# Changing a nanobody against a bacterial dehydratase

The surface this nanobody covers is mostly helical, with aromatic and other nonpolar side chains set among polar and charged ones, and an acidic loop at its edge. It belongs to the target, a putative bacterial pterin-4-alpha-carbinolamine dehydratase. Every structure and every verdict on binding here comes from computation rather than experiment.

Target sequence: MPETLNPQQFNDLDNWDVDEKGQKISRSFKFKDFKEAWAFMSKCADYAEKMDHHPEWSNVYNKVEVTLTTHDAGGLTQKDLHLAQAMNSFSG

Starting binder sequence: QVQLQESGGGLVQPGGSLRLSCAASGLLDDILSMSWYRQAPGKERELVATTFVIFGATQYADSVKGRFTISRDNAKNTVSLQMNSLKPEDTAVYYCNLWDRVRGKVDQYWGQGTQVTVSS

Here is the predicted structure of the unmutated complex.
């Protein structure tokens, strides 16, 4: 079992919400238009594939909703934190 | 096995500058990111700066934006952190971190750390 992280380990992660059980993190991203949202998703998909760690997400027009968790661990791991940090970087 | 070696730490006065370096060696296949973290006494380790290899994207902690610059030398698998306008609150052990994909396995690696002390 991969080692899970405590919610406090996400305190410095900008703009992500930890769920009540500390098992998932989520963020809503908003862009100028669909083209910008899709470009963001494309960057994230490439990085997620390289990490072998993939988000639960959806897109409506200029909005992208993202949820991260590590199913094998039943909670949050370092991979969730790292992918979230990458997504923050790609959004700016 | 991946090994990270930090260098460049030391004692400096407020307002001064230091340049940290981290050399990665060992079995490296596909480096995903290289980062600097720091940990002050009695505090949790915190992210300082990250460079994401495939897009050249960088990210900085708010407390260091405009003062610190992360850069990477792909040919030498080296990441550097230029630290300008140093403050006493920057005092910490600075750790190099690397995420890599080796033989299909994704994992992270840490260096042993280098001490930075900012004191008058």
């Amino acid at each position: 079992m991969p080692e899970t992280l405590n919610p406090q380990q996400f305190n410095d992660l900008d703009n992500w919400d930890v769920d009540e059980k500390g098992q998932k993190i989520s963020r809503s991203f908003k862009f100028k238009d669909f083209k910008e949202a899709w470009a963001f998703m494309s960057k994230c998909a490439d990085y997620a594939e390289k990490m072998d760690h993939h988000p639960e997400w959806s897109n409506v027009y200029n909005k992208v909703e993202v949820t991260l968790t590590t199913h094998d661990a039943g909670g949050l791991t370092q991979k969730d934190l790292h992918l979230a940090q990458a997504m923050n970087s790609f959004s700016g | 096995q991946v090994q990270l070696q930090e260098s460049g730490g030391g004692l400096v006065q407020p307002g001064g500058s230091l340049r940290l370096s981290c050399a990665a060696s060992g079995l490296l296949d596909d480096i995903l990111s290289m980062s600097w973290y720091r940990q002050a006494p009695g505090k949790e380790r915190e992210l300082v700066a990250t460079t994401f290899v495939i897009f050249g994207a960088t990210q900085y902690a708010d407390s260091v934006k405009g003062r610190f610059t992360i850069s990477r030398d792909n040919a030498k698998n080296t990441v550097s952190l230029q630290m300008n306008s140093l403050k006493p609150e920057d005092t910490a052990v600075y750790y190099c971190n690397l995420w890599d994909r080796v033989r299909g396995k994704v994992d992270q690696y840490w260096g042993q750390g280098t001490q930075v002390t900012v004191s008058s």

Residues are numbered sequentially along each chain, not by an antibody scheme. Each variant is built on the template, meaning the best design so far, and compared with it.

## Ser33 to Gly

The binder's Ser33, in CDR1, hydrogen-bonds to the target's His82. The Gly variant is predicted to be a better binder than the starting design, and it becomes the template.

Gly33 only grazes the target's Tyr47 and His82, and binder CDR2 loses some packing on target Lys43 and Phe90. However, the binder's framework Tyr37 now hydrogen-bonds to target Gln78 and Gln85 and packs on Leu81. Removing the side chain probably lets the binder settle differently against the helix, which repays the lost hydrogen bond.

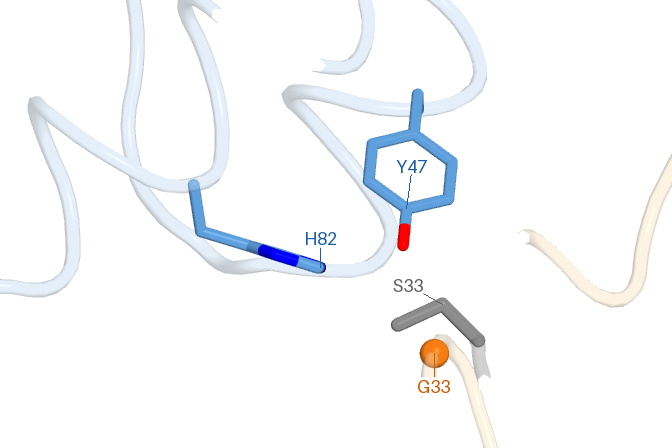
Binder Ser33 to Gly beside target Tyr47 and His82, with the old side chain gray, the new residue orange and target residues blue. The close-ups each come from a single predicted structure, whose polar contacts are dashed; the description keeps to bonds found in a majority of the models.

## Arg101 to Lys

In CDR3, the binder's Arg101 packs on target Lys50 and hydrogen-bonds to its backbone. If the binder acquires Lys here, the complex is expected to be less stable, so Arg stays.

Lys101 still packs on Lys50 and bonds to the backbone of both target Glu49 and Lys50, while contacts in binder CDR2 reshuffle. These contacts do not explain the loss, though arginine's broad, flat guanidinium group may suit the site better than an amine.

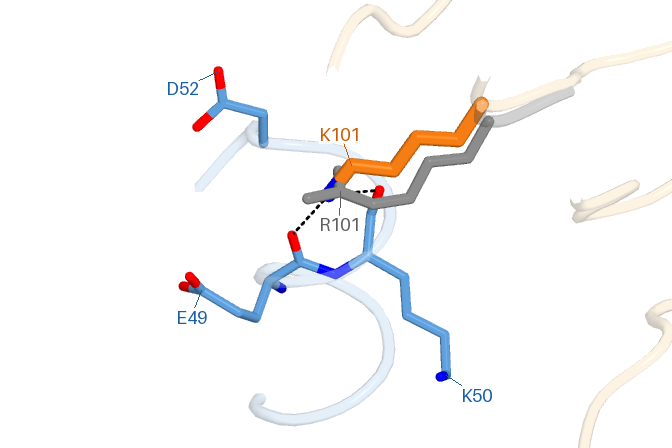
Binder Arg101 to Lys, with target Glu49, Lys50 and Asp52.

## Ile54 to Glu and Ala57 to Gly

In CDR2, the binder's Ile54 packs on target Lys50, and Ala57 skims target Ser89. The calculations indicate that the pair of changes favors complex formation, and both enter the template.

Glu54 forms a salt bridge with Lys50, although it also lies near the like charge of target Asp46. Gly57 still skims Ser89, and binder Gln59 gains packing on target Gln85. The salt bridge is a plausible source of the gain, but neither change is tested alone.

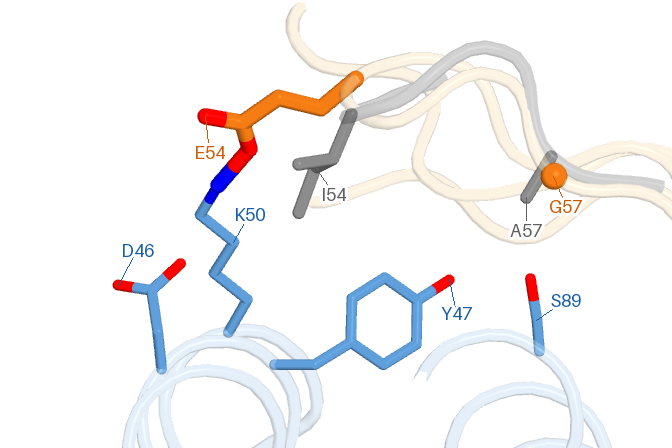
Binder Ile54 to Glu and Ala57 to Gly, with target Asp46, Tyr47, Lys50 and Ser89.

## Phe52 to Asn

The binder's Phe52, in CDR2, lies against target Tyr47, His82, Gln85, Ala86 and Ser89. With Asn in its place, binding is expected to decrease sharply, and the template keeps Phe.

Asn52 packs on target Tyr47 and Phe90 and hydrogen-bonds to Ser89, but no longer packs on His82, Gln85 or Ala86. A small polar amide probably cannot fill the space between the helices as a nonpolar ring does.

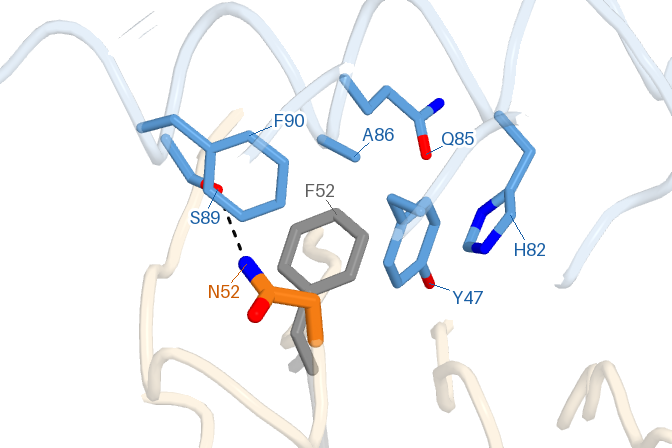
Binder Phe52 to Asn, with target Tyr47, His82, Gln85, Ala86, Ser89 and Phe90.

## Trp99 to Ser and Gly104 to Tyr

In CDR3, the binder's Trp99 rests on target Met51, Gln78, Lys79 and His82, whereas Gly104 makes no steady contact. With Ser99 and Tyr104, the modelled complex seems much more loosely bound. Neither change is kept.

Ser99 just reaches target His82, Tyr104 just reaches target Asp52, and binder Leu32 stops packing on target Tyr47. Losing the broad indole surface is the likely cost, though replacing a flexible glycine could also disturb the loop.

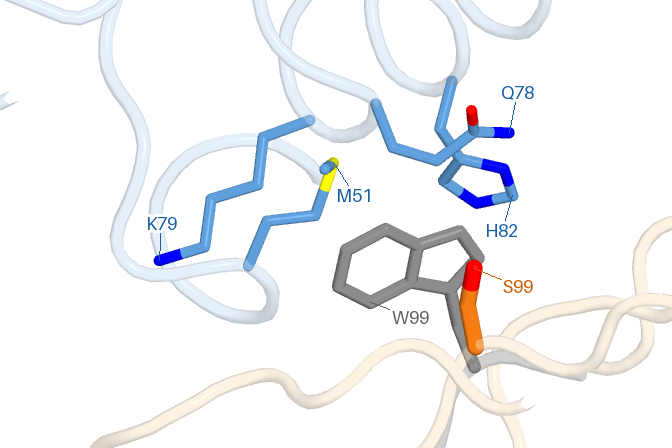
Binder Trp99 to Ser, with target Met51, Gln78, Lys79 and His82.

## Gly33 to Leu

The binder's Gly33 has only glancing contact with target Tyr47 and His82. The Leu variant is predicted to bind less well than the template, which retains Gly.

Leu33 packs on His82. Binder Tyr37 also turns to His82, giving up its packing on target Leu81 and its bond to Gln85, and binder Leu32 loses packing on target Tyr47. The added side chain appears to shift its neighbors out of better arrangements.

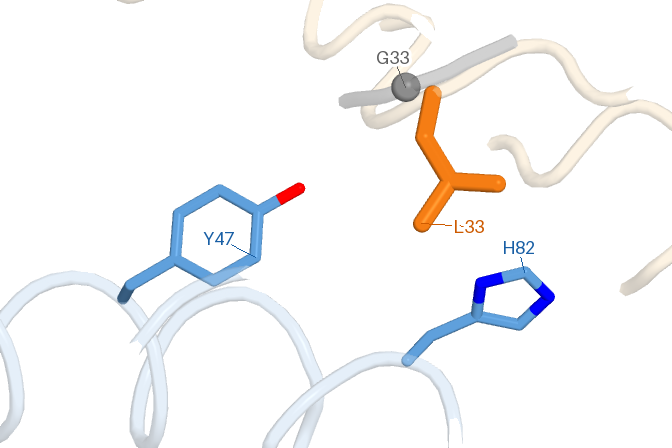
Binder Gly33 to Leu, with target Tyr47 and His82.

## Ser35 to Leu and Arg101 to Phe

The binder's Ser35, in CDR1, brushes target Gln85, and Arg101 lies against target Lys50. Should the binder acquire Leu35 and Phe101, the complex is predicted to be far less stable, so both are set aside.

Phe101 still packs on Lys50, and Leu35 lightly touches target His82 and Gln85. Binder Tyr37 and Gln59 lose their hold on Gln85, and binder Leu32 leaves target Met51. Crowding near Gln85 or the loss of arginine's polar tip could be responsible; this variant cannot separate them.

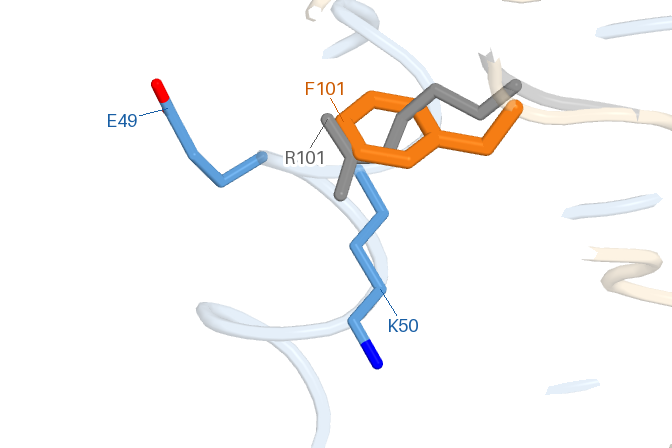
Binder Arg101 to Phe, with target Glu49 and Lys50.

## Gln59 to His

The binder's Gln59, in CDR2, packs on target Gln85, Asn88 and Ser89. By the calculations, His at this position favors complex formation, and it joins the template.

His59 keeps the packing on Gln85 and Asn88, lets go of Ser89, and adds a hydrogen bond to Asn88. The imidazole ring, more rigid than glutamine's side chain, probably holds a hydrogen-bonding nitrogen in a useful place while offering a flat face for packing.

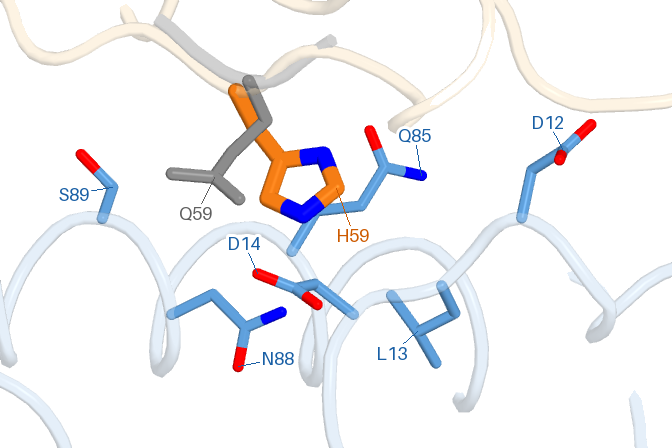
Binder Gln59 to His, with target Asp12, Leu13, Asp14, Gln85, Asn88 and Ser89.

## Gly33 to Ser and His59 to Gln

These changes restore two starting residues. In the template, binder Gly33 sits lightly by target Tyr47 and His82, while His59 packs on target Gln85 and Asn88 and bonds to the latter. For this variant, binding is expected to fall steeply, and the template stands.

Ser33 regains its bond to His82, but Gln59 makes none to Asn88. Binder Leu32 loses its backbone bond to target Tyr47 and its packing on Met51, and binder Arg45 loses a bond to target Gln78. The result agrees with the earlier single changes, without showing which reversal costs more.

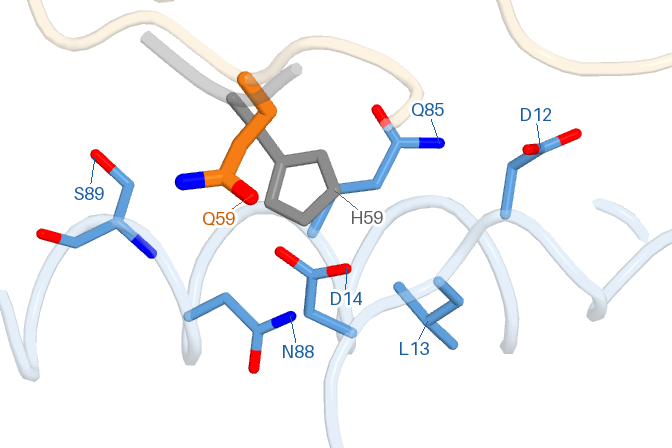
Binder His59 to Gln, with target Asp12, Leu13, Asp14, Gln85, Asn88 and Ser89.

## Gly33 to Asn

Binder Gly33, lacking a side chain, scarcely meets target Tyr47 and His82. With Asn there, the predicted complex seems far more loosely bound, so Gly remains.

Asn33 packs on His82, but the binder loses Leu32's contact with target Met51, Tyr37's bond to target Gln85 and Arg45's backbone bond to target Gln9. Ser, Leu and Asn all engage His82 and all trail Gly. This suggests that the position needs either clearance or a backbone shape that glycine adopts easily.

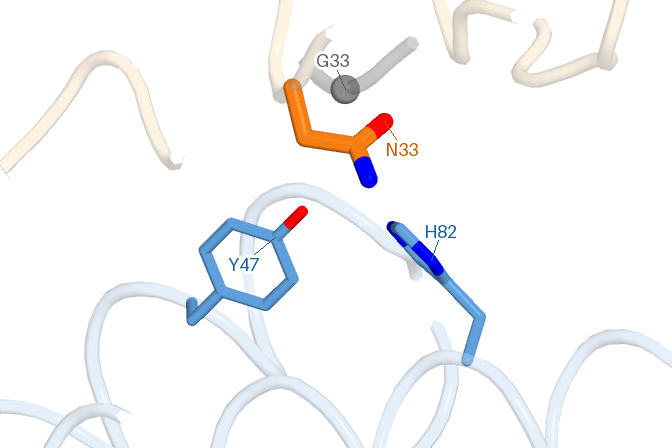
Binder Gly33 to Asn, with target Tyr47 and His82.

## Phe52 to Tyr

The ring of binder Phe52 is surrounded by target Tyr47, His82, Gln85, Ala86 and Ser89. The Tyr variant is predicted to be a much poorer binder than the template and is dropped.

The model cannot place this variant on the target with confidence, so there are no new contacts to interpret. One possibility is that the site has no room or partner for the added hydroxyl.

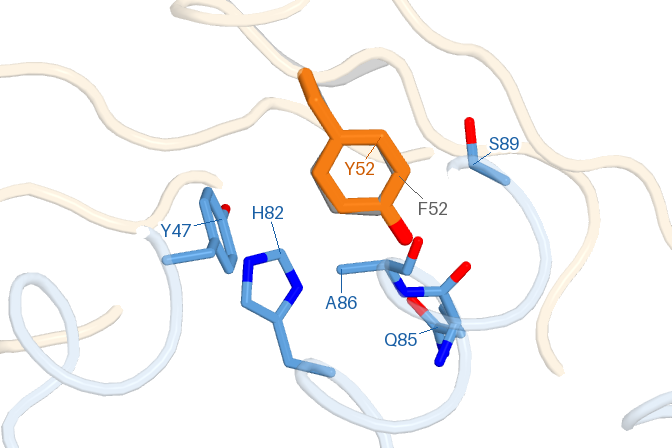
Binder Phe52 to Tyr, with target Tyr47, His82, Gln85, Ala86 and Ser89.

## Thr58 to Pro

The binder's Thr58, in CDR2, makes faint contact with target Ser89. If the binder takes Pro here, the complex is expected to be about as stable as before, and the template keeps Thr.

Pro58 has no lasting contact with the target. Binder Gly57 gains a backbone bond to Ser89, while binder Phe52 loses packing on target His82. These shifts may offset each other, and the threonine side chain seems to contribute little.

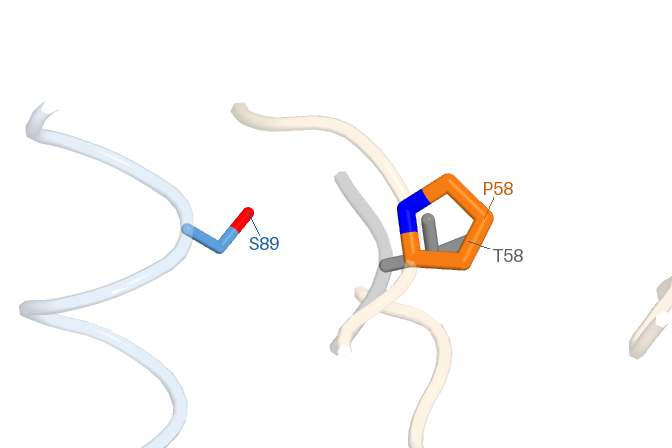
Binder Thr58 to Pro, with target Ser89.

## Phe52 to Lys

Binder Phe52 bridges target Tyr47 and the helix running from His82 to Ser89. The calculations indicate that Lys strongly disfavors complex formation, so it is not adopted.

The binder moves to a different pose, in which Lys52 has no consistent contact with the target. Burying a charge where the ring sat would be costly, which may explain the move.

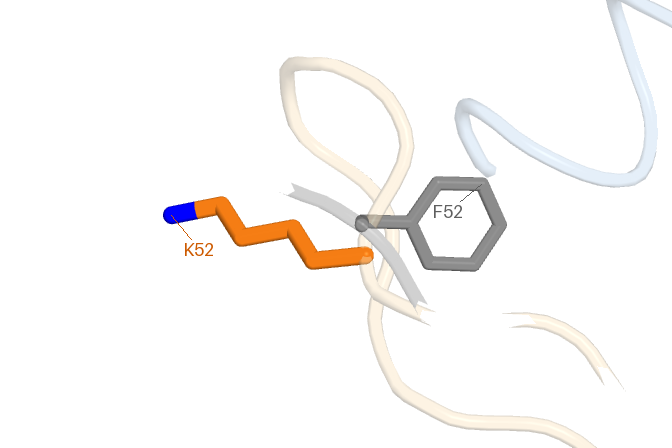
Binder Phe52 to Lys, with the old binder laid onto the new pose and no target residue close enough to draw.

## Arg101 to Pro

Binder Arg101 lies along target Lys50 and donates a hydrogen bond to its backbone. With Pro substituted, binding is expected to drop far below the template's, and Arg is retained.

Pro101 hardly reaches Lys50. Proline is short and cannot donate a hydrogen bond, and its ring may also distort CDR3. Since Lys keeps the bond and still falls short, the preference probably involves arginine's shape too.

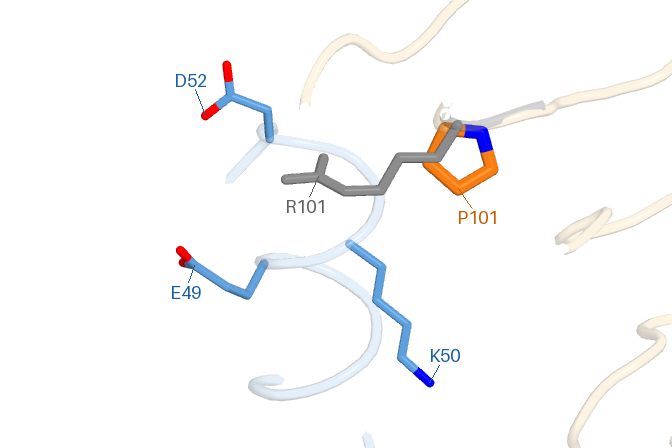
Binder Arg101 to Pro, with target Glu49, Lys50 and Asp52.

## Leu32 to Trp

In CDR1, the binder's Leu32 packs on target Tyr47, Lys50 and Met51, and makes a backbone hydrogen bond to Tyr47. With Trp, the computed complex seems much more loosely bound, so Leu stays.

Trp32 packs on the same residues but lacks the backbone bond. Binder Trp99 also loses packing on Met51, and binder Arg101 on Lys50. The larger ring probably pushes CDR3 off this shared patch.

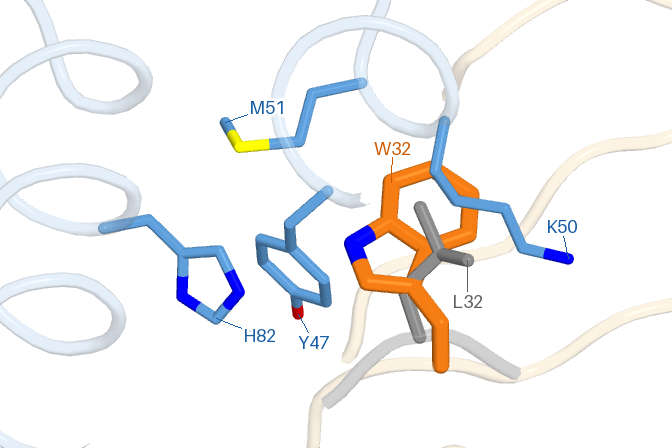
Binder Leu32 to Trp, with target Tyr47, Lys50, Met51 and His82.

## Phe52 to Lys and Thr58 to Asn

Binder Phe52 nestles among target Tyr47, His82, Gln85, Ala86 and Ser89, while Thr58 only grazes Ser89. The double variant is predicted to bind far worse than the template, and neither change is carried forward.

No reliable pose emerges. Lys52 alone already brings a large predicted loss, so it is the likely cause, and Asn58 does not rescue it.

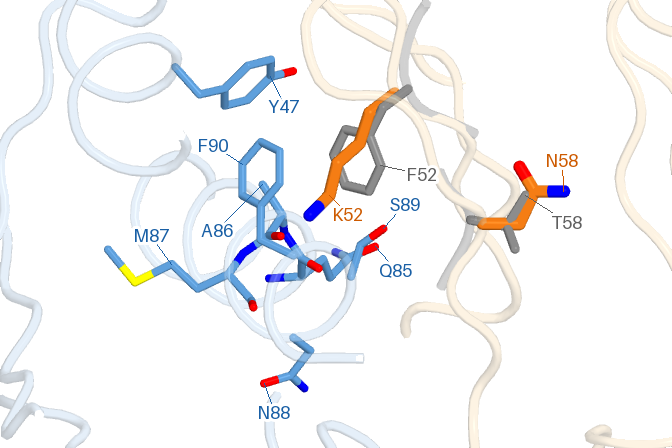
Binder Phe52 to Lys and Thr58 to Asn, laid onto the earlier design's pose, with target Tyr47, Gln85, Ala86, Met87, Asn88, Ser89 and Phe90.

## The resulting design

The best design carries Ser33 to Gly, Ile54 to Glu, Ala57 to Gly and Gln59 to His. It is predicted to bind far better than the start, with a confidently modelled interface.

Final binder sequence: QVQLQESGGGLVQPGGSLRLSCAASGLLDDILGMSWYRQAPGKERELVATTFVEFGGTHYADSVKGRFTISRDNAKNTVSLQMNSLKPEDTAVYYCNLWDRVRGKVDQYWGQGTQVTVSS

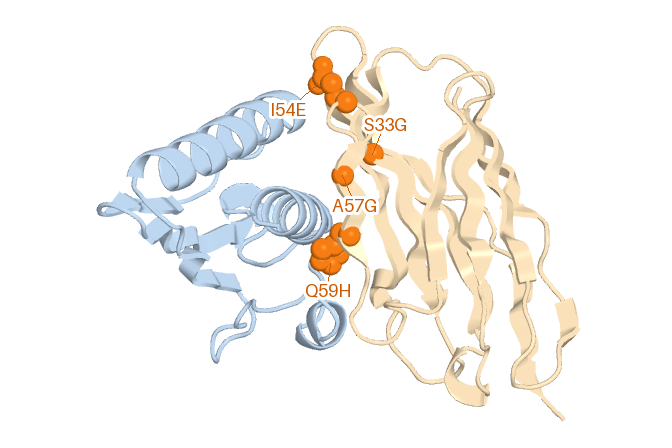
The whole final complex, with the target pale blue, the binder pale orange and side chains that differ from the start as orange spheres.

## What this target wants from a binder

The predictions favor a snug nonpolar core. The binder's Phe52 fills the space between target Tyr47 and the helix bearing His82, and its Leu32 fits against target Tyr47, Lys50 and Met51. Binder Trp99 covers target Met51, Gln78, Lys79 and His82, although it is changed only as part of a pair.

Around that core, they favor well-placed polar groups: binder Arg101 at the backbone of target Lys50, and binder His59 at target Asn88. Binder Glu54, salt-bridged to Lys50, is favored together with Gly57. Gly is preferred at binder position 33, apparently helping framework Tyr37 reach target Gln78, Leu81 and Gln85, while position 58 tolerates Pro.

The predictions argue against side chains at binder position 33, polar or charged groups at 52, a bulky ring at 32, and replacing Arg101. Even conservative swaps, such as Phe52 to Tyr or Arg101 to Lys, lower the predicted binding, and a new contact seems to help only when the neighboring residues can keep theirs.